Scientist: The starting design is an antibody Fv against a right-handed beta helix domain-containing protein from unclassified Methylococcaceae.

Target: MYELTVSGDIEIYGYEIAIDDLKGINVQDSYIGRNLIVESNAVRNINLAYNQVGKNIIVKRNDTIASMWVEGNTAGNRVVCKGNIPVPTNNKANFAPKGVEGQCADLI

Starting design: VH: QVQLVQSGAEVKKPGASVKVSCKASGYTFTHQSIHWVRQAPGQGLEWMGRIEPDEGRTKYAPRLQDRVTMTRDTSTSTVYMELSSLRSEDTAVYYCAREKKHKIDYWGQGTTVTVSS VL: DVVMTQSPLSLPVTLGQPASISCKSSQSLVDFGGVTYLNWFQQRPGQSPRRLIYEASKRDSGVPDRFSGSGSGTDFTLKISRVEAEDVGVYYCMQNLLLPFTFGQGTRLEIK

Predicted structure:
């Protein structure tokens, strides 16, 4: 997903990719009017990068065999990361006025 | 300063189990994963697995997954690695290591496990 | 699994001279964002490994500037511009792109 404009929520839930099916989740440079929710996915990698999200970014219980990036996002409320393996990383800070929390607390 | 302090050396017989502890300090324990890596005498390094300590979720190296278990106790900021059905080939120094931002940065002092009959 | 191959496995060096260690991966270590998932560790005799280089070329905090990493894709090099006595030990490359994480065989650096 690249350069999208969505007025509501985006919810990515329950994807399972076979080990030899090397697909990931990518949400990048997008505007999301409400929440970006990425939960319970087992994929190659996850990249949530440079998005403007009207409310919350919620990243929970995702499982990757490669990388997991939560970077450069601006949320209107919170960024919350919990139970992910690996713990998400960044090179560019995330911003959320009500907090960047859990596993992502140091990505500010 | 970040510190990972491991439990002491162990001598075990084939078929037994060993449980090694790694106590973390100097950072928020639940925010970073801990990896286990072992080194057989005169050999290189072998990745065994990782645990994220917030919910205790784990990933293991496929060739060890039937014998290895990693757990944590958040009240003591400690991770544990248990290896069952020990063989002489499991003789090694066992290290815990911290991952921050997908990078292994700090290592414990190592725990020697000797498996002999 | 990603196979990591180091050369040489034994590296005798005269004090004050340069040293160079090669590491090759069986597949590219670059992911999106252009990050290269290659690390170099030093293990001095009787000690735990110590990180020297991450992301192929970035020196860790407290690592002397005589250590440098370079490389692209699948071919990587660790260089020591002037070897000192405290540089004796085994050097490992490691990939952290894909599980299981894998190490090179190690290069033993000795002063001759």
């Amino acid at each position: 997903m690249y350069e999208l404009t969505v007025s509501g929520d985006i919810e990515i839930y329950g994807y399972e990719i076979a080990i030899d099916d090397l697909k990931g989740i990518n949400v990048q440079d997008s505007y999301i009017g409400r929440n970006l929710i990425v939960e319970s996915n087992a994929v190659r990698n996850i990249n949530l990068a440079y998005n403007q999200v009207g409310k919350n970014i919620i990243v929970k219980r995702n499982d990757t065999i490669a990388s997991m990036w939560v970077e450069g996002n601006t949320a209107g409320n919170r960024v919350v990361c919990k139970g992910n393996i690996p713990v998400p990383t960044n090179n560019k800070a995330n911003f959320a006025p009500k907090g960047v929390e859990g596993q992502c607390a140091d990505l500010i | 300063q970040v510190q990972l302090v491991q439990s002491g050396a162990e001598v075990k017989k084939p078929g037994a189990s060993v449980k090694v502890s790694c106590k973390a300090s100097g950072y928020t324990f639940t925010h970073q994963s801990i990896h286990w890596v072992r080194q057989a005498p005169g050999q290189g390094l072998e990745w065994m697995g990782r645990i994220e300590p917030d919910e205790g979720r784990t990933k293991y190296a496929p060739r060890l997954q039937d014998r290895v278990t990693m757990t944590r106790d958040t009240s003591t900021s400690t991770v544990y690695m248990e290896l069952s059905s020990l063989r002489s080939e499991d003789t090694a120094v066992y290290y815990c290591a911290r991952e921050k931002k997908h990078k292994i940065d700090y290592w414990g002092q190592g725990t020697t496990v000797t498996v002999s009959s | 699994d990603v196979v990591m191959t180091q050369s040489p496995l034994s590296l005798p060096v005269t004090l004050g001279q340069p040293a160079s260690i090669s590491c090759k991966s069986s597949q590219s270590l670059v992911d999106f964002g252009g990050v290269t998932y290659l690390n170099w560790f030093q293990q001095r005799p009787g000690q735990s490994p110590r990180r020297l280089i991450y992301e192929a070329s970035k020196r860790d905090s407290g690592v002397p500037d005589r250590f440098s990493g370079s490389g692209s894709g699948t071919d990587f090099t660790l260089k020591i511009s002037r070897v000192e006595a405290e540089d004796v030990g085994v050097y490992y490359c490691m990939q952290n792109l894909l599980l299981p994480f894998t190490f090179g065989q190690g290069t033993r650096l000795e002063i001759k």

How does it sit?

Colleague: The structures and binding effects here are all computed, and only experiments could confirm them. Binder residues carry H: or L: for the heavy or light chain, target residues have no prefix, and numbering is sequential along each chain.

CDR-H2 lies across target I85 and pairs charges nearby: H:D54 with K82, H:E55 with R61 and K82, and H:R57 and H:K59 with D63. CDR-H1 reaches G102 and D106, while CDR-H3 meets S67, M68 and the loop from P86 to N90. CDR-L3 covers I65 and A66, and CDR-L1 rests against the strands bearing N45, N47 and W69.

Scientist: What does H:T58A do in CDR-H2?

Colleague: The modelled interface improves, and this design becomes the baseline, the best so far, on which further substitutions are made. Threonine and alanine both only graze I85, so the contacts don't explain the gain.

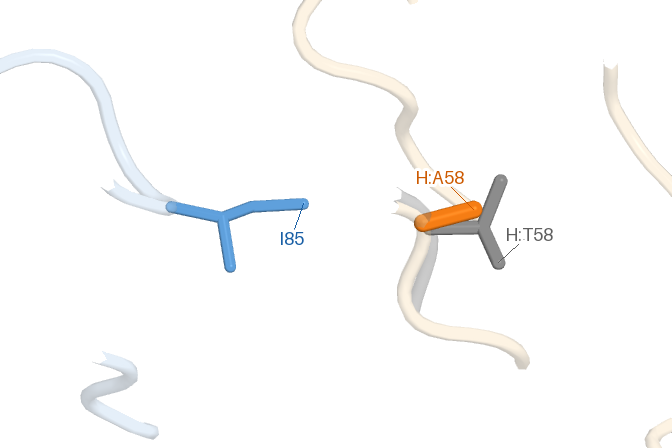
H:T58A beside target I85, with the old side chain gray, the new one orange and the target's residues blue. Dashes in these pictures mark polar contacts in a single prediction; the text goes by what most predictions agree on, which may be fewer bonds.

Scientist: And L:L98R, in CDR-L3?

Colleague: Predicted affinity decreases sharply, so leucine stays. It lies against I65, whereas the arginine design has no reliable placement on the target. A long, charged side chain probably suits this nonpolar contact badly.

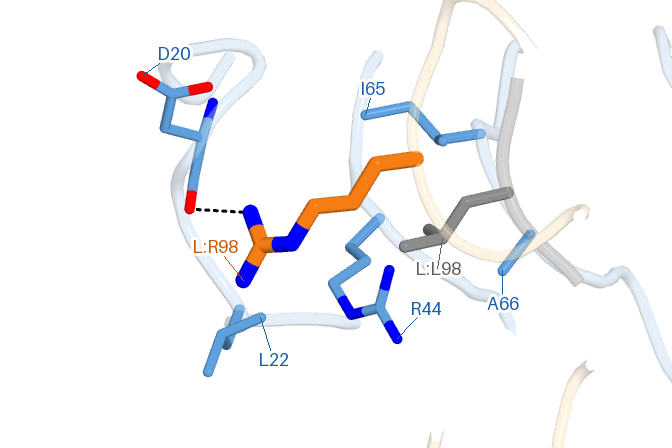
L:L98R with target R44, I65 and A66.

Scientist: What about H:K59E, in CDR-H2?

Colleague: It is predicted to bind far worse and is dropped. The lysine contacts I85 and forms a salt bridge with D63. No dependable binding geometry emerges with glutamate, plausibly because attraction to D63 turns into repulsion.

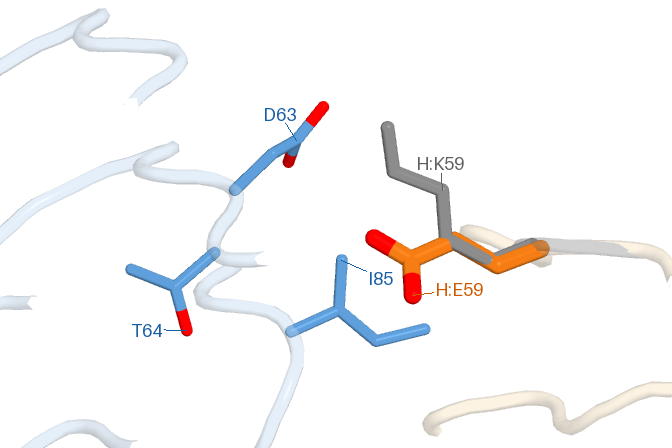
H:K59E with target D63, T64 and I85.

Scientist: How does L:L97W fare in CDR-L3?

Colleague: It is a much poorer predicted binder, so the baseline stands. The leucine only brushes I65 and A66, yet with tryptophan the complex becomes uncertain. The large ring may crowd the interface or distort the loop.

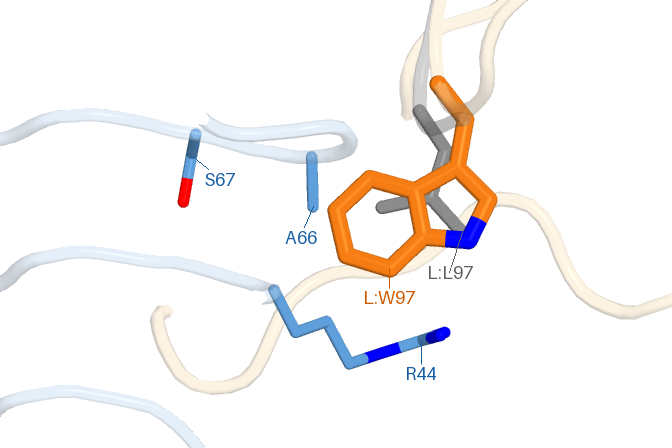
L:L97W with target R44, A66 and S67.

Scientist: And L:L98Y, next door?

Colleague: That is expected to hurt greatly, and leucine stays again. Its contact with I65 gives way to an unresolved binding arrangement. Tyrosine is neutral, so charge alone cannot account for both substitutions here. Both are larger and more polar than leucine, which suggests a snug, nonpolar site.

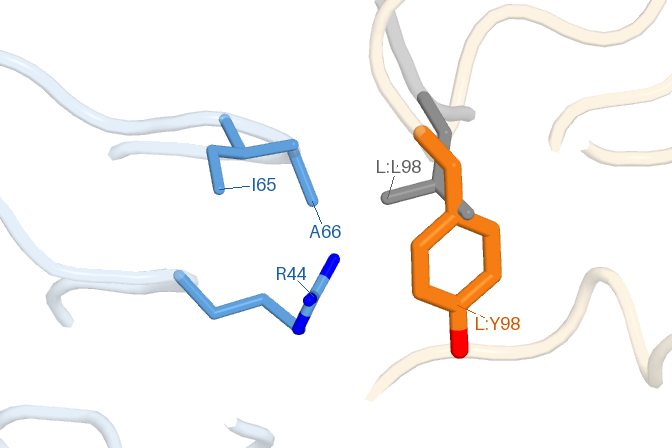
L:L98Y with target R44, I65 and A66.

Scientist: What happens with H:Q32R, in CDR-H1?

Colleague: Predicted affinity decreases, and glutamine is kept. Its hydrogen bond to D106 becomes a salt bridge with arginine. A charge pair is not automatically a gain: stripping water from the charges and restraining a long side chain may cost more than the pairing returns.

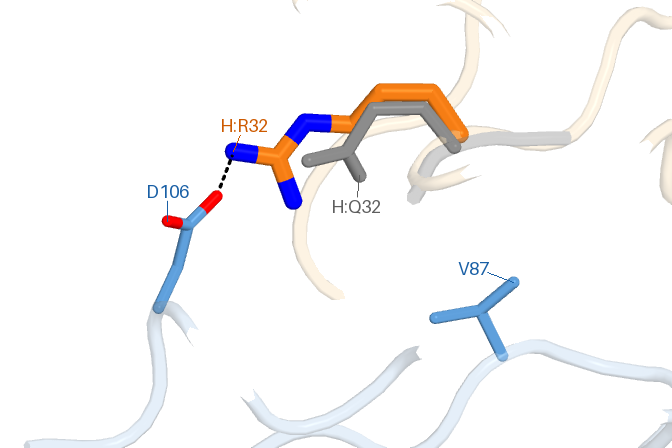
H:Q32R with target V87 and D106.

Scientist: And L:L99V, in CDR-L3?

Colleague: This design is predicted to bind better, so L:L99V joins H:T58A in the baseline. Like leucine, valine rests against I65 and shares a backbone-to-backbone hydrogen bond with it. Elsewhere, L:D31 regains its starting hydrogen bond to N45, and L:F32 its contact with W69. The shorter, beta-branched side chain may let the light chain settle more comfortably.

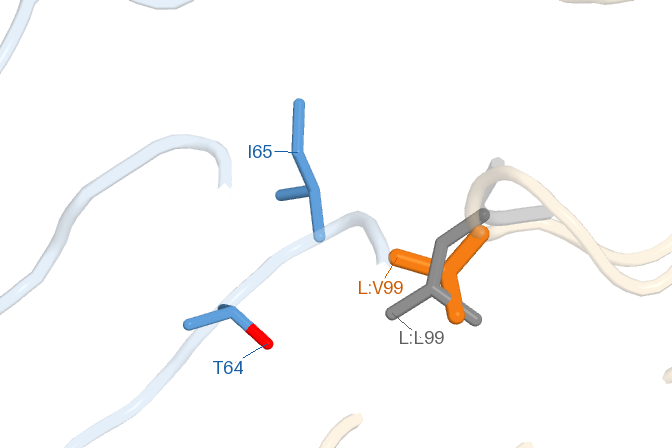
L:L99V with target T64 and I65.

Scientist: What does H:H102R do in CDR-H3?

Colleague: Predicted affinity is about the same, so histidine stays. It nestles among S67, M68, P86 and T89 and hydrogen-bonds to the V87 backbone. Arginine instead lies along W69 and T89, bonding to T89, N91 and the N90 backbone. Meanwhile H:R50 loses its bond to the T64 backbone, and H:K59 its packing against D63 and I85. The gains and losses may cancel.

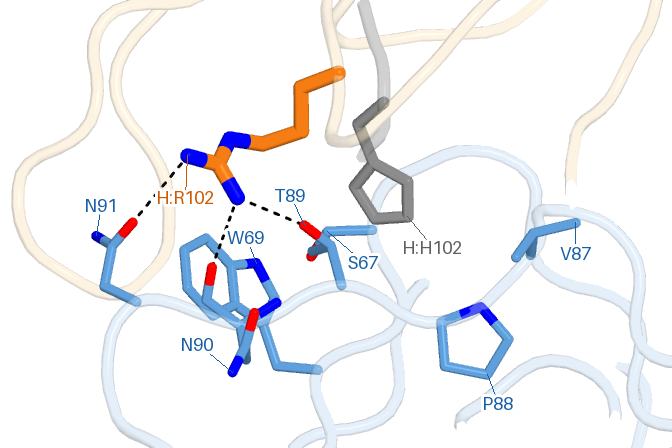
H:H102R with target S67, W69 and V87 through N91.

Scientist: How about H:E52D, in CDR-H2?

Colleague: The modelled interface deteriorates, and the baseline keeps glutamate. Aspartate trades glutamate's contact with G83 and I85 for a hydrogen bond to Q103. H:R57 gains a bond to the N62 backbone, but H:E55 loses its salt bridge with R61 and H:K59 comes away from I85. Since the charge is unchanged, the extra methylene probably matters for fit.

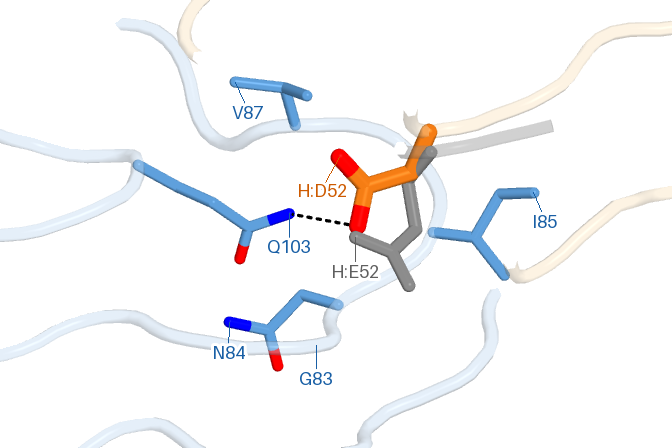
H:E52D with target G83, I85 and Q103.

Scientist: And H:R57K, in the same loop?

Colleague: It is a poorer predicted binder and is set aside. Lysine preserves arginine's contacts with G83 and I85, including the bond to the G83 backbone, but loses the R61 contact and the D63 salt bridge. Neighbouring H:E52, H:E55 and H:K59 also lose interactions. Links gained from H:H31 to D106 and from L:D31 to R44 apparently don't compensate. Arginine's broad guanidinium group seems better able to span these target loops.

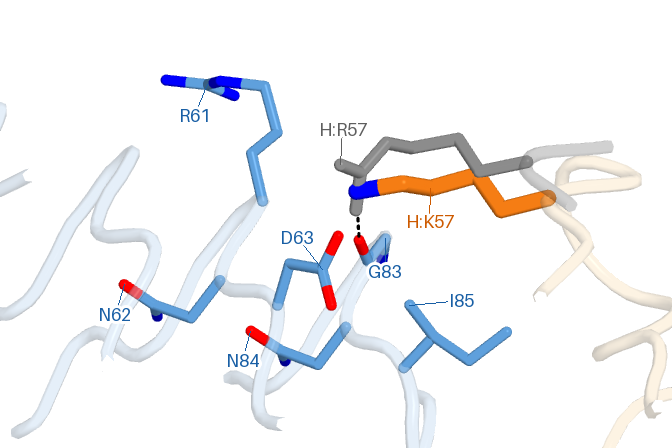
H:R57K with target R61, D63, G83 and I85.

Scientist: What about H:D54K, also in CDR-H2?

Colleague: Predicted affinity decreases steeply, so aspartate remains. It forms a salt bridge with K82 and a hydrogen bond to the G83 backbone. The lysine design cannot be placed with confidence, likely because it brings a positive charge up to K82.

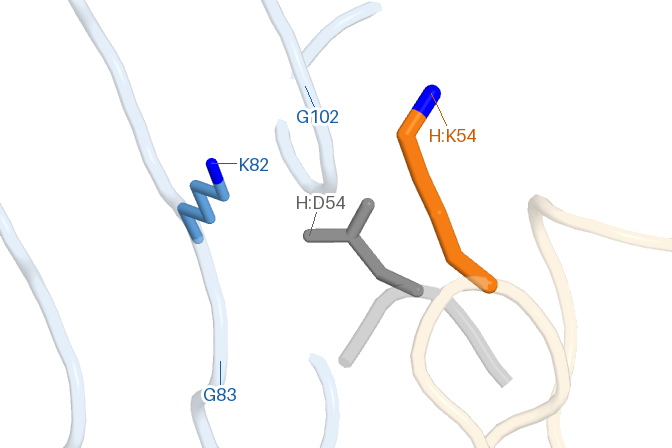
H:D54K with target K82, G83 and G102.

Scientist: How does L:F32V fare in CDR-L1?

Colleague: It is expected to make little difference and is not carried forward. Phenylalanine lies over N45, N47 and W69, while valine makes no persistent target contact. The contacts don't explain why losing the ring costs so little.

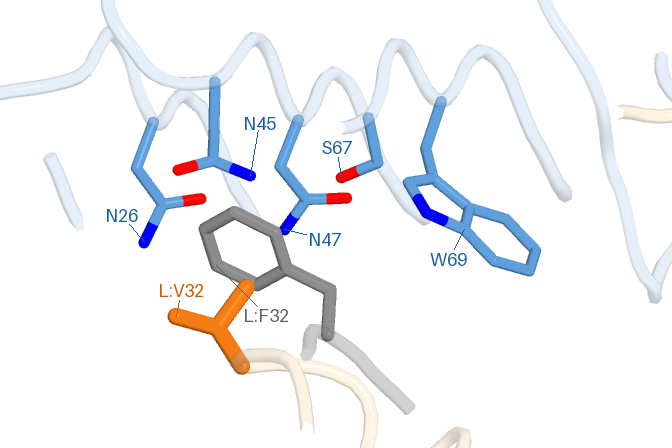
L:F32V with target N45, N47 and W69.

Scientist: And L:G33K, beside it?

Colleague: Predicted affinity increases, and the substitution enters the baseline. Glycine has no lasting contact with the target. Lysine hydrogen-bonds to N47, lies against W69 and forms a salt bridge with E71. Its hydrocarbon stem suits the aromatic ring and its charged tip suits the acid. That seems to outweigh losing the H:E55 salt bridge with K82 and the L:D31 hydrogen bonds to N45 and S67.

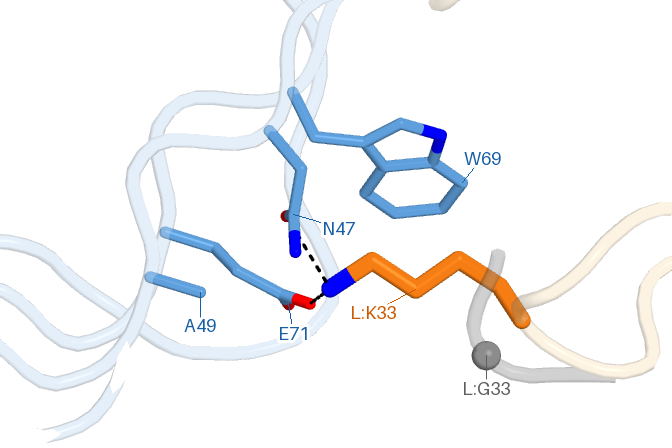
L:G33K with target N47, A49, W69 and E71.

Scientist: What does L:D60S do in CDR-L2?

Colleague: Predicted binding is essentially unchanged, and the baseline stands. Neither aspartate nor serine consistently reaches the target, which fits that outcome.

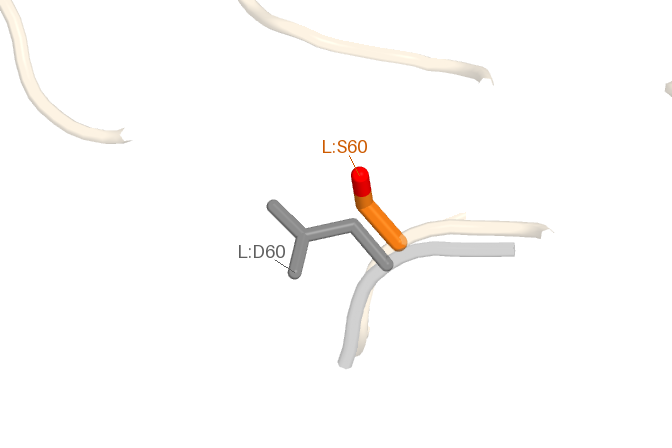
L:D60S, with no target residue close enough to be drawn.

Scientist: And L:D31S, in CDR-L1?

Colleague: The design is predicted to bind far worse, so aspartate is retained. In the baseline it only skims S67 and W69, yet the serine design has no trustworthy placement. Those light contacts don't explain the loss. The aspartate might shape its loop or offset nearby positive charge, but that is conjecture.

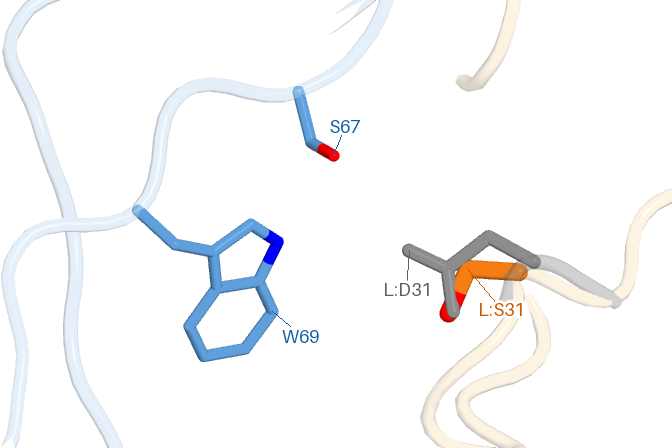
L:D31S laid onto the baseline's pose, with target S67 and W69.

Scientist: What about L:Y37F, in the same loop?

Colleague: Predicted affinity holds roughly level, and tyrosine stays. It lightly touches S67 and W69, while phenylalanine grazes only S67. The hydroxyl appears to add little in this baseline.

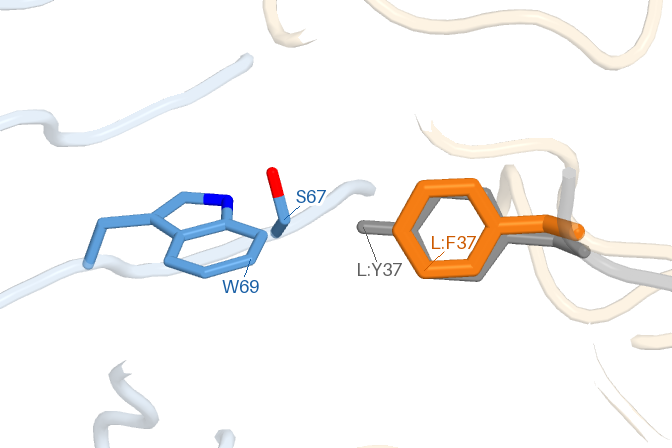
L:Y37F with target S67 and W69.

Scientist: Which design is best overall?

Colleague: H:T58A/L:G33K/L:L99V is a far better predicted binder than the start, and its interface is modelled with confidence.

Its sequence is: VH: QVQLVQSGAEVKKPGASVKVSCKASGYTFTHQSIHWVRQAPGQGLEWMGRIEPDEGRAKYAPRLQDRVTMTRDTSTSTVYMELSSLRSEDTAVYYCAREKKHKIDYWGQGTTVTVSS VL: DVVMTQSPLSLPVTLGQPASISCKSSQSLVDFKGVTYLNWFQQRPGQSPRRLIYEASKRDSGVPDRFSGSGSGTDFTLKISRVEAEDVGVYYCMQNLLVPFTFGQGTRLEIK

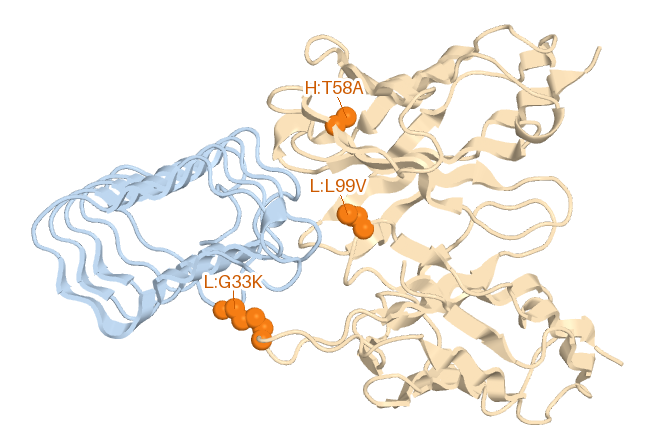
The whole final complex, with the target pale blue, the binder pale orange and the side chains of H:T58A/L:G33K/L:L99V as orange spheres.

Scientist: So what does this target want from a binder?

Colleague: The predictions favor matched charges in CDR-H2: acidic H:D54 facing K82, and basic H:R57 and H:K59 near D63. Shape appears to count too, with glutamate preferred to aspartate at H:52 and arginine to lysine at H:57. They also favor alanine over threonine at H:58, and glutamine over arginine at H:32, opposite D106.

On the light chain, they favor modest aliphatic side chains against I65, namely L:L98 and L:V99, along with L:K33 reaching across W69 to E71. L:D31 is worth keeping despite its sparse contacts. H:102, L:32, L:37 and L:60 each tolerate the alternative tried. The largest predicted penalties, and so the changes to avoid, are charge reversal at H:54 or H:59, bulkier residues at L:97 or L:98, and serine at L:31.